# Designing a minibinder for a plant RNA polymerase subunit

The target is a DNA-directed RNA polymerase subunit from Mesangiospermae.

Target sequence: MEGLKVSDANLVVYIHPSKAGKVSQSILRELSTLLFKYNEIFDGVVLAYDVTIQNKNAKVLPGIYPCFGVKLKAKMLLFSPKPDMLLEGKVVKLGKESLHVIVLGFSSASIAEEDIREEFRYRIKHGEEVFASTSHKRHVIKVGSMIQFLVKSFDEEILHISGSLIPVNTGSTKWLHKNMEEGSMVDRLETRKKKRKDDRSEMHEHSTELLDDVGFSLKNEGRPKKSKRQRHAEQS

Starting binder: SQAVEELKELNQKWRDLLEFPLPQGMLKYLKYIIRMMMRWTRQELAAMDPNDEDEAAVQIRKLHREMLAYLRRMRKKAKAAE

The two are predicted to dock like this:
């Protein structure tokens, strides 16, 4: 899963002189207002932070300076979903027209019917609504399934992700882990047919650990967001 | 009080985050998150006067103690999953 990053930051928090005996409490209180909100400076939703007070070098002058500055060093855990990232989420609602997903327990995602590849067919099996693969009998998505999906866009105001199951490397994480690692045999047989159309064959050579190292922060930093809608329309 | 409600909301979001089924390769973030949450909660509690009997202050200290107990259990679970 991509989209999580840890950033180091140097911060200055200004404390009113009346709070000079409560510096640590005031700093923690100011920083807590950032939690679970998108922050433009860090370019992400702040999930957690760890701070170290470095100094209190600014001096208070009577009546002129309203505050003195406290320098902090902070580690910020950020959720920063970007277009073309692969995320994982739990299906919380499933219908013919869409999937609804929760990511990290707080961020909503939806995958519209037009963003579900035709391999997946809506069906009712044993009284449960599912999306079942017509190509892979055991690849089934239902309420409670963990899925991997592609980010199309992220609405930072409401913390909502528009996602896609068009790419073949999306779907049930249980199925993908079992079949993507074993699928190297299948991909080897079909690699000659696909290698000119898709770069996935280069990744199946045990890049799961490389994806964990590389995919968390670097894959999408150089990619503008707008072009990903064209990728959905092509579905090739 | 507003401070009490804000802390309840934060603690609930942190519980929801920690109880989310983490993908493979995310376990390093789980331990980091728990450590940061515990450090934050301890620092908040330590900054308070333990003898302040204001109703909101009593509630905030209680919420921090409950959250620390929860985080200790989650840390133990995360360590056992290694």
């Amino acid at each position: 899963m991509e989209g999580l990053k840890v950033s180091d930051a140097n911060l200055v928090v200004y404390i009113h002189p009346s709070k000079a005996g409560k510096v640590s409490q005031s700093i923690l209180r100011e920083l807590s207002t950032l939690l679970f909100k998108y922050n433009e400076i860090f370019d992400g939703v702040v999930l957690a932070y760890d701070v170290t007070i470095q100094n209190k070098n600014a001096k208070v002058l009577p009546g002129i300076y309203p505050c003195f500055g406290v320098k902090l060093k902070a580690k910020m855990l950020l959720f920063s979903p970007k277009p073309d990232m692969l995320l994982e989420g739990k299906v919380v609602k499933l219908g013919k027209e869409s999937l609804h997903v929760i990511v990290l327990g707080f961020s909503s995602a939806s995958i519209a019917e037009e963003d579900i590849r035709e391999e997946f067919r809506y069906r009712i099996k044993h009284g449960e609504e599912v999306f079942a693969s017509t190509s892979h009998k055991r690849h089934v998505i239902k309420v409670g399934s963990m899925i991997q999906f592609l980010v199309k866009s992220f609405d930072e105001e409401i913390l909502h992700i528009s996602g896609s199951l068009i790419p073949v490397n999306t779907g049930s994480t249980k199925w993908l882990h079992k079949n993507m690692e074993e699928g190297s045999m299948v991909d080897r047989l079909e690699t000659r047919k696909k290698k000119r159309k898709d770069d996935r064959s280069e990744m199946h050579e045990h890049s799961t650990e490389l994806l964990d190292d590389v995919g968390f922060s670097l894959k999408n930093e150089g990619r503008p967001k707008k072009s990903k809608r064209q990728r959905h329309a092509e579905q090739s | 009080s507003q401070a009490v409600e804000e802390l309840k909301e934060l603690n609930q979001k942190w519980r929801d985050l920690l109880e989310f089924p983490l993908p493979q390769g995310m376990l390093k973030y789980l331990k980091y998150i728990i450590r940061m949450m515990m450090r934050w909660t301890r620092q908040e509690l330590a900054a308070m006067d333990p003898n302040d009997e204001d109703e909101a202050a009593v509630q905030i200290r209680k919420l921090h103690r409950e959250m620390l107990a929860y985080l200790r259990r989650m840390r133990k679970k995360a360590k056992a999953a290694e």

All structures and binding effects here are model predictions, and experiments might show something different.

## The binder's two contact helices

What does P21Y+M36V do to the starting binder, our first reference? Binder Pro21, in helix 1, touches target Met146, while binder Met36, in helix 2, meets target Ala48 and Tyr49. The pair is predicted to weaken binding greatly. No reliable bound arrangement emerges, so contacts cannot explain the loss.

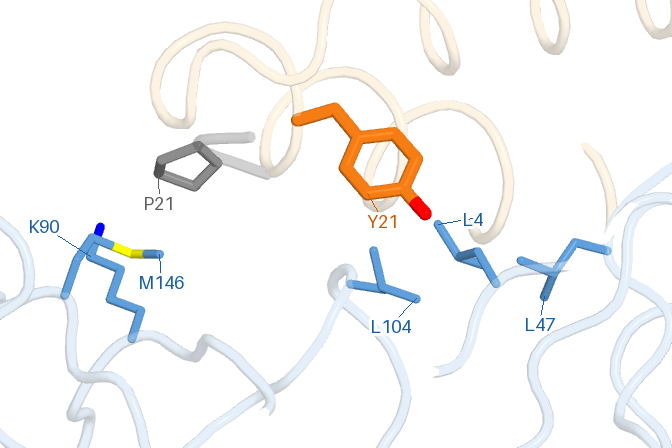
P21Y overlaid on the reference pose near target Leu104 and Met146, with the old side chain gray, the new one orange and target residues blue. Here and below, any dashes link polar atoms that lie close in one sampled model; the text goes by what most predictions agree on, which may be fewer bonds.

How about L17I+I33T? Binder Leu17 rests against target Leu47 and Leu104, and binder Ile33 against target Leu77. Predicted binding is sharply reduced. Both changes alter hydrophobic contacts, but the pose is again uncertain, and neither can be singled out.

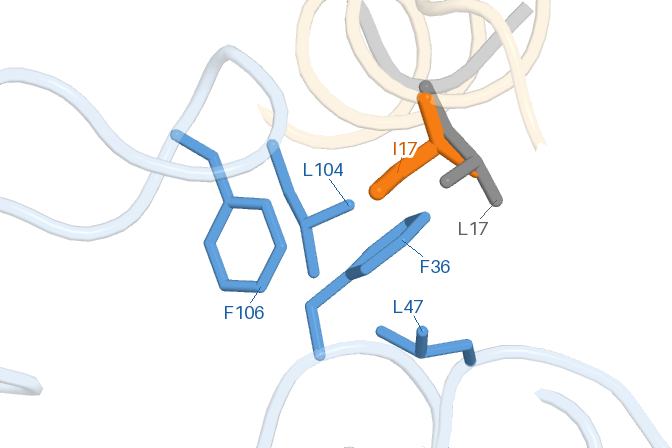
L17I beside target Phe36, Leu47, Leu104 and Phe106.

What happens with F20Y+R39L? Binder Phe20 sits among target Gly89, Val103, Leu104 and Met146, and binder Arg39 forms a salt bridge with target Asp50. This is predicted to diminish binding substantially. Tyr20 hydrogen-bonds to the target backbone at Glu88, Ile102 and Leu104, while Leu39 holds no lasting contact. The new bonds may not repay the cost of taking a hydroxyl out of water, though either change could be responsible.

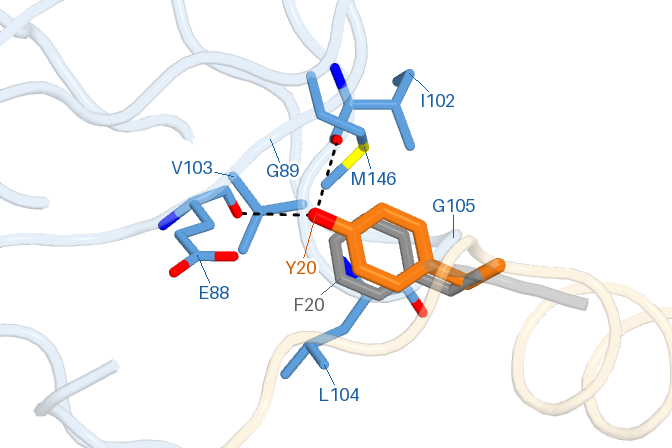
F20Y near target Glu88, Ile102 and Leu104, with the old binder overlaid on the new pose.

Where does A3E+W14A lead? Binder Ala3 has no regular partner, and binder Trp14 leans on target Phe36. The changes are predicted to strengthen binding greatly, making this the reference. Glu3 stays free and Ala14 only grazes target Phe36, but binder Leu17 now reaches that ring, and binder Tyr32 meets target Ala48 and Lys75. Removing the bulky tryptophan may let the helices settle closer, although its effect is not isolated.

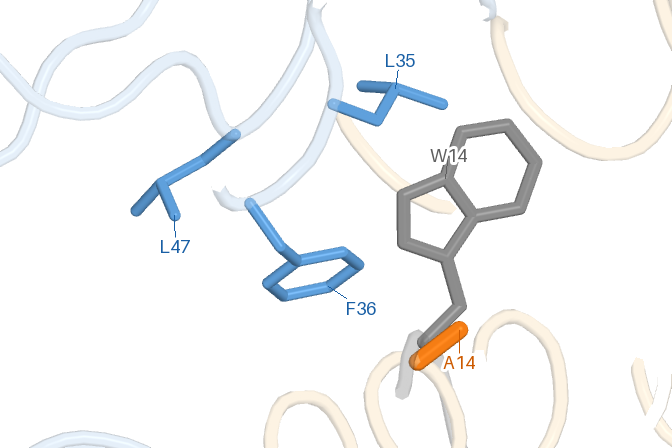
W14A beside target Leu35, Phe36 and Leu47.

What about F20W+E44D? Binder Phe20 occupies the patch around target Val103, and binder Glu44 pairs with target Arg29. Predicted binding is much reduced. Trp20 touches more of the patch and Asp44 keeps the salt bridge, but binder Tyr32 and Arg39 lose target Lys75 and Leu28, respectively. The larger ring, the shorter acid or both may disturb how helix 2 sits.

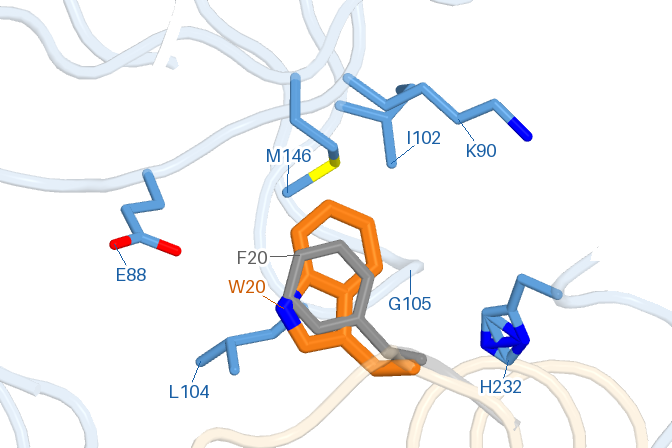
F20W near target Lys90, Ile102 and Met146, with the old binder overlaid on the new pose.

How does P21L+Q24A+W40T fare? Binder Pro21 touches target Met146, binder Gln24 has no stable partner, and binder Trp40 contacts target Leu28 and hydrogen-bonds to target Ser32. Predicted binding is improved, and this design becomes the reference. In a shifted pose, Thr40 lies against target Tyr49 and hydrogen-bonds to its backbone, while Leu21 and Ala24 just brush the target. Binder Glu3 gains a salt bridge to target Arg29. A small polar residue may suit the target's strand edge, but the three changes share the credit.

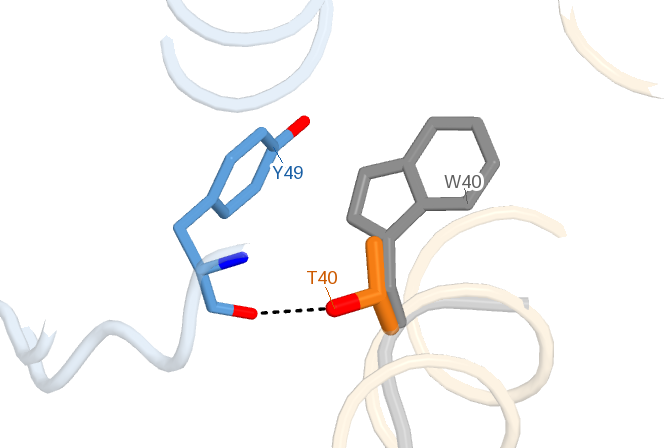
W40T beside target Tyr49, with the old binder overlaid on the new pose.

## Around target Leu104 and Gly105

What follows from D16N+Y32K+M48T? Binder Asp16 touches target Gly105, binder Tyr32 meets target Val6, and binder Met48, in a loop, skims target Gln25. Predicted binding is essentially unchanged, so the reference stays. Asn16 and Lys32 keep the same partners while Thr48 loses touch, suggesting that these contacts tolerate different chemistry.

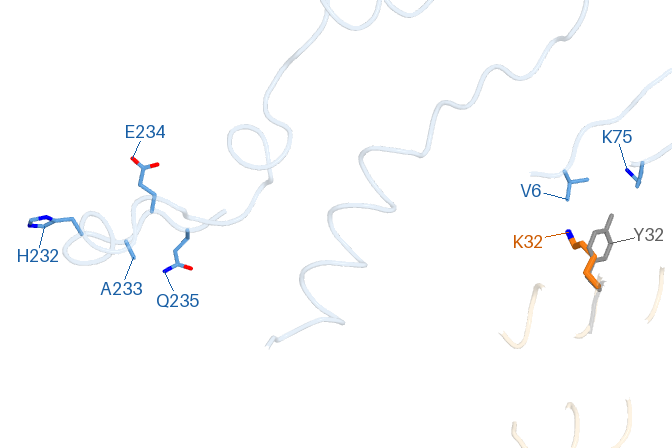
Y32K near target Val6 and Lys75.

And E6G+D16P+F20L? In binder helix 1, Glu6 grazes target Arg29, while Asp16 and Phe20 cover target Gly105 and the Val103 patch. The trio is predicted to weaken binding severely. The pose moves, Gly6 and Pro16 lack steady partners, and Leu20 retains only target Leu104. Glycine and proline tend to destabilize helices, which may compound the loss of the ring.

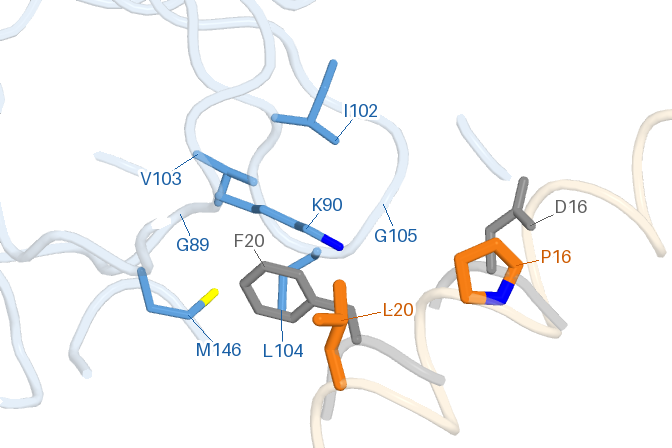
F20L and D16P near target Val103, Leu104, Gly105 and Met146.

What does F20W+Y32H do? The binder's original rings contact the target's Val103 patch and Val6, respectively. Predicted binding is about the same. Trp20 spreads across the patch and hydrogen-bonds to the backbone of target Ile102, while His32 hardly reaches target Val6. Tryptophan apparently fits here, so the earlier loss with F20W may reflect E44D or that reference's different pose.

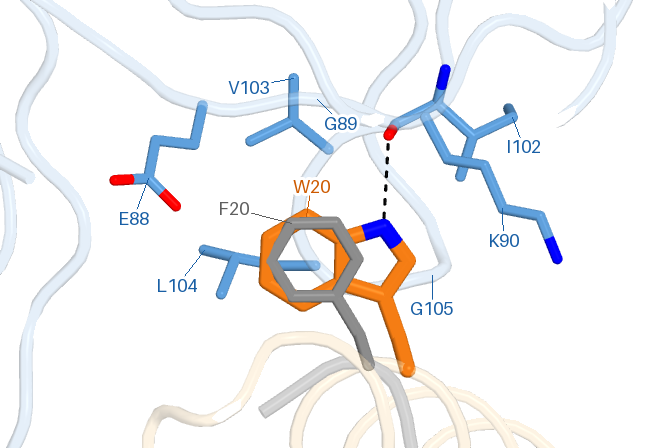
F20W among target Glu88, Ile102, Val103 and Leu104.

## The target's helix and neighboring surfaces

How does D16S+E44Y compare? Binder Asp16 contacts target Gly105, and binder Glu44 now lies against target Leu28. Predicted binding is reduced. Ser16 keeps its partner, and Tyr44 adds hydrogen bonds to target Tyr49 and the backbone of target Leu28. Binder Tyr29 loses target Leu77, however, which may outweigh the additions.

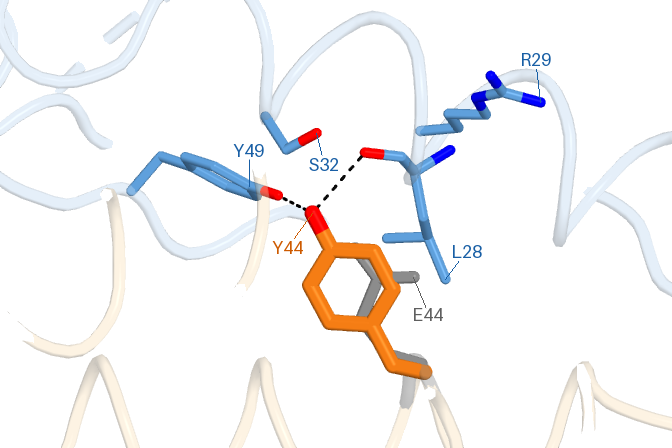
E44Y near target Leu28 and Tyr49, with the old binder overlaid on the new pose.

What comes of E6A+F20T? Binder Glu6 lightly touches target Arg29, and binder Phe20 spans target Gly89, Val103, Leu104 and Met146. The pair is predicted to diminish binding. Ala6 sits free, Thr20 reaches only target Leu104, and binder Leu17 loses target Phe36. Like leucine, threonine probably covers too little of the patch.

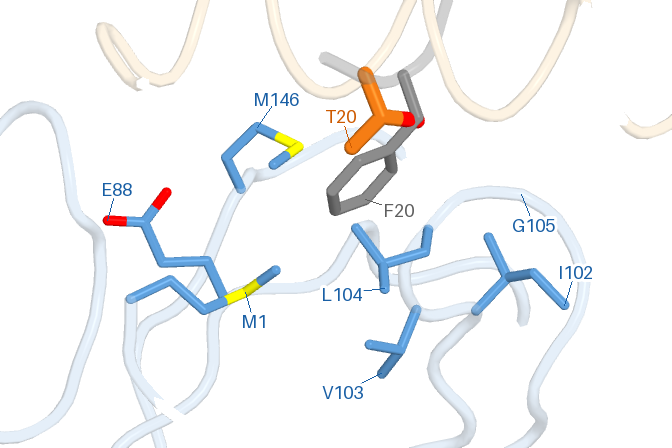
F20T facing target Val103, Leu104 and Met146.

What about A24K+M37Y+Q43F? These binder residues make only glancing contacts: Ala24 with target Glu88, Met37 with target Leu47 and Ala48, and Gln43 with target Leu28 and Val51. Together, the changes are predicted to weaken binding. Lys24 forms a salt bridge with target Glu88, Tyr37 hydrogen-bonds to the backbone of target Leu47, and Phe43 lies along the target's helix. The added bulk may displace the binder, which shifts and loses contacts to target Met1, Val6 and Arg29.

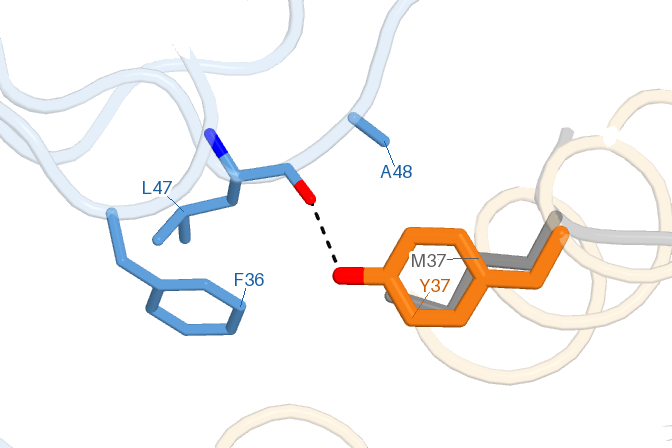
M37Y beside target Phe36, Leu47 and Ala48.

Does L17F+A24Y make a difference? Binder Leu17 nestles among target Phe36, Leu47 and Leu104, and binder Ala24 skims target Glu88. Predicted binding is reduced. Phe17 trades target Phe36 for Leu77 and Phe106, and Tyr24 reaches target Met146. The pose shifts, perhaps because the larger side chains do not fit the previous arrangement.

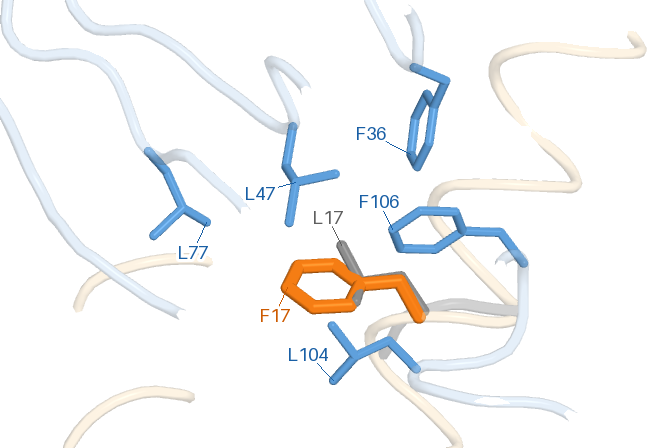
L17F among target Phe36, Leu47, Leu77, Leu104 and Phe106.

## The strands around target Asp50 and Lys90

What is the effect of R35K+M36V? Binder Arg35 has no regular contact, whereas binder Met36 stretches over target Ala48, Tyr49, Asp50 and Lys75. Predicted binding holds roughly level. The pose adjusts, with Lys35 free and Val36 touching only target Asp50. This tolerance hints that P21Y drove the first design's loss, although the reference has since changed.

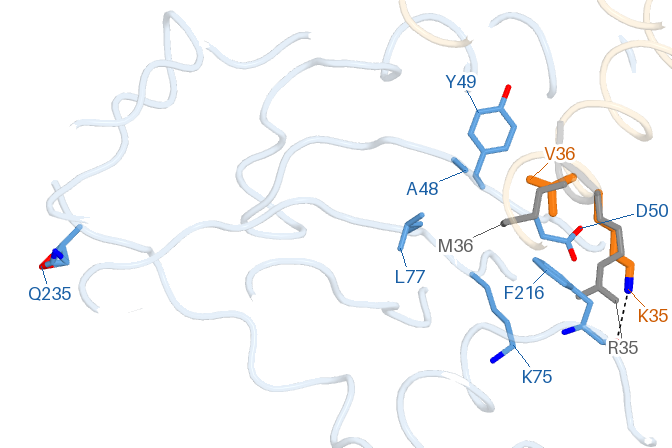
M36V and R35K near target Ala48, Tyr49, Asp50 and Lys75.

How does P23E+I33A turn out? Binder Pro23 has no lasting contact in the reference, and binder Ile33 touches target Leu77. The pair is predicted to boost binding and is carried forward. Glu23 lies against target Lys90 and Met146, forming a salt bridge with the lysine. Ala33 scarcely reaches target Leu77, but binder Phe20 and Met26 gain target Glu88, and binder Met37 gains target Ala48. Either the longer reach at position 23 or a closer fit around alanine could explain the gain.

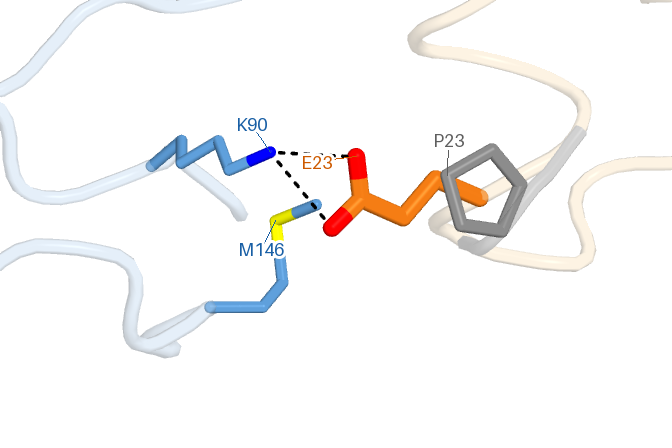
P23E beside target Lys90 and Met146.

What if charges are reversed with E6R+E23K+R39D? Binder Glu6 is now free, while binder Glu23 and Arg39 form salt bridges with target Lys90 and Asp50. Predicted binding is little changed. Lys23 and Asp39 now face like charges, and Arg6 hydrogen-bonds to target Ser32. The salt bridges may contribute little, or Arg6 may offset their loss.

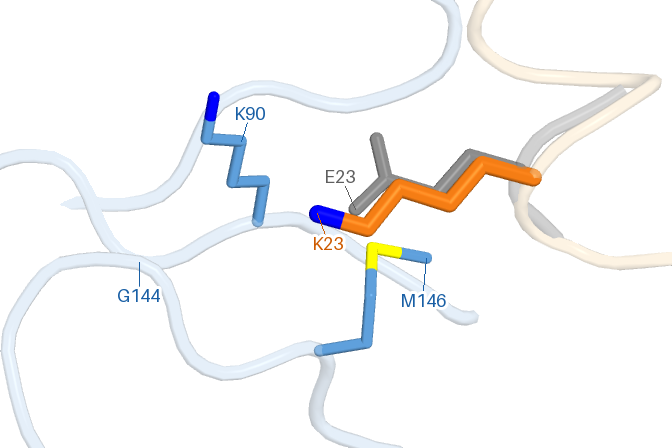
E23K near target Lys90, Gly144 and Met146.

Where does L17V+M36Y land? Binder Leu17 contacts target Phe36, Leu47 and Leu104, and binder Met36 spans the strands around target Tyr49 and Lys75. Predicted binding stays comparable. Val17 touches target Phe36, Leu104 and Phe106, and Tyr36 covers much the same surface as methionine, so both probably preserve enough hydrophobic contact.

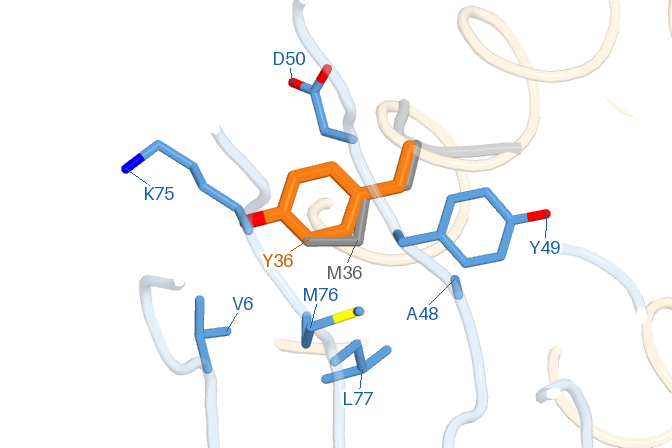
M36Y over target Ala48, Tyr49, Asp50, Lys75 and Leu77.

And M26L+Y32I? Met26, in a binder loop, touches target Met1 and Glu88, and binder Tyr32 meets target Val6. Predicted binding is effectively unchanged. Leu26 keeps target Met1 and Ile32 keeps target Val6, suggesting that other nonpolar side chains can serve here.

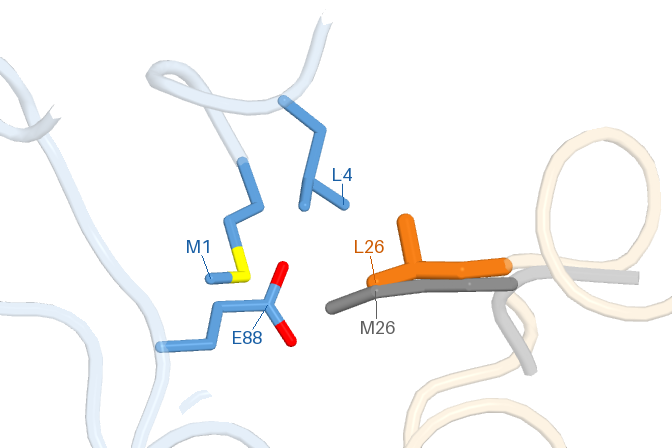
M26L near target Met1, Leu4 and Glu88.

## The whole interface

The best design overall comes from the P23E+I33A step and carries A3E+W14A+P21L+P23E+Q24A+I33A+W40T. Its predicted binding is greatly improved over the start, with a confidently modelled interface.

Final binder: SQEVEELKELNQKARDLLEFLLEAGMLKYLKYAIRMMMRTTRQELAAMDPNDEDEAAVQIRKLHREMLAYLRRMRKKAKAAE

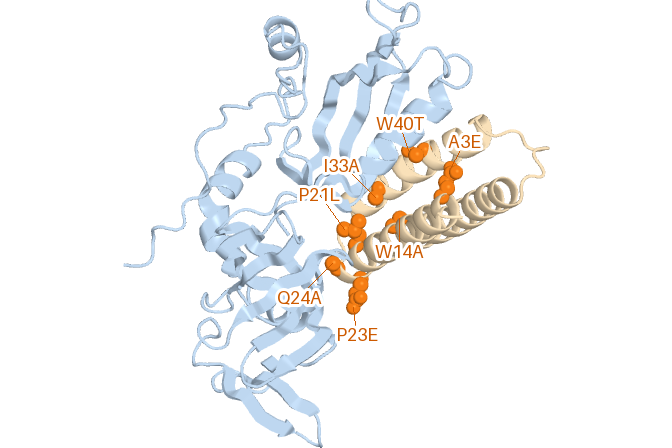
The final complex, with the target pale blue, the binder pale orange and side chains that differ from the start as orange spheres.

On binder helix 1, the predictions favor an aromatic ring at position 20 against target Val103, Leu104 and Met146. Phenylalanine suits it, and tryptophan is tolerated in one setting. They also favor an aliphatic residue at position 17, leucine or possibly valine, beside target Phe36 and Leu104.

On helix 2, the favored arrangement lays Met36 across the target's strands, though valine and tyrosine can be tolerated, and bonds Thr40 to the backbone of target Tyr49. Binder Tyr29 and Gln43 add hydrogen bonds to the target backbone at Leu4 and Val51. Binder positions 26 and 32 look permissive, and the salt bridges from Glu23 and Arg39 appear replaceable.

Every predicted gain includes trimming a large binder side chain, at position 14, 40 or 33, always alongside other changes. With the same caution, the predictions argue against smaller residues or tyrosine at position 20, glycine at 6 with proline at 16, and extra bulk at 17, 24, 37, 43 or 44. They favor side chains that let both helices settle against the target over ones that simply add local contacts.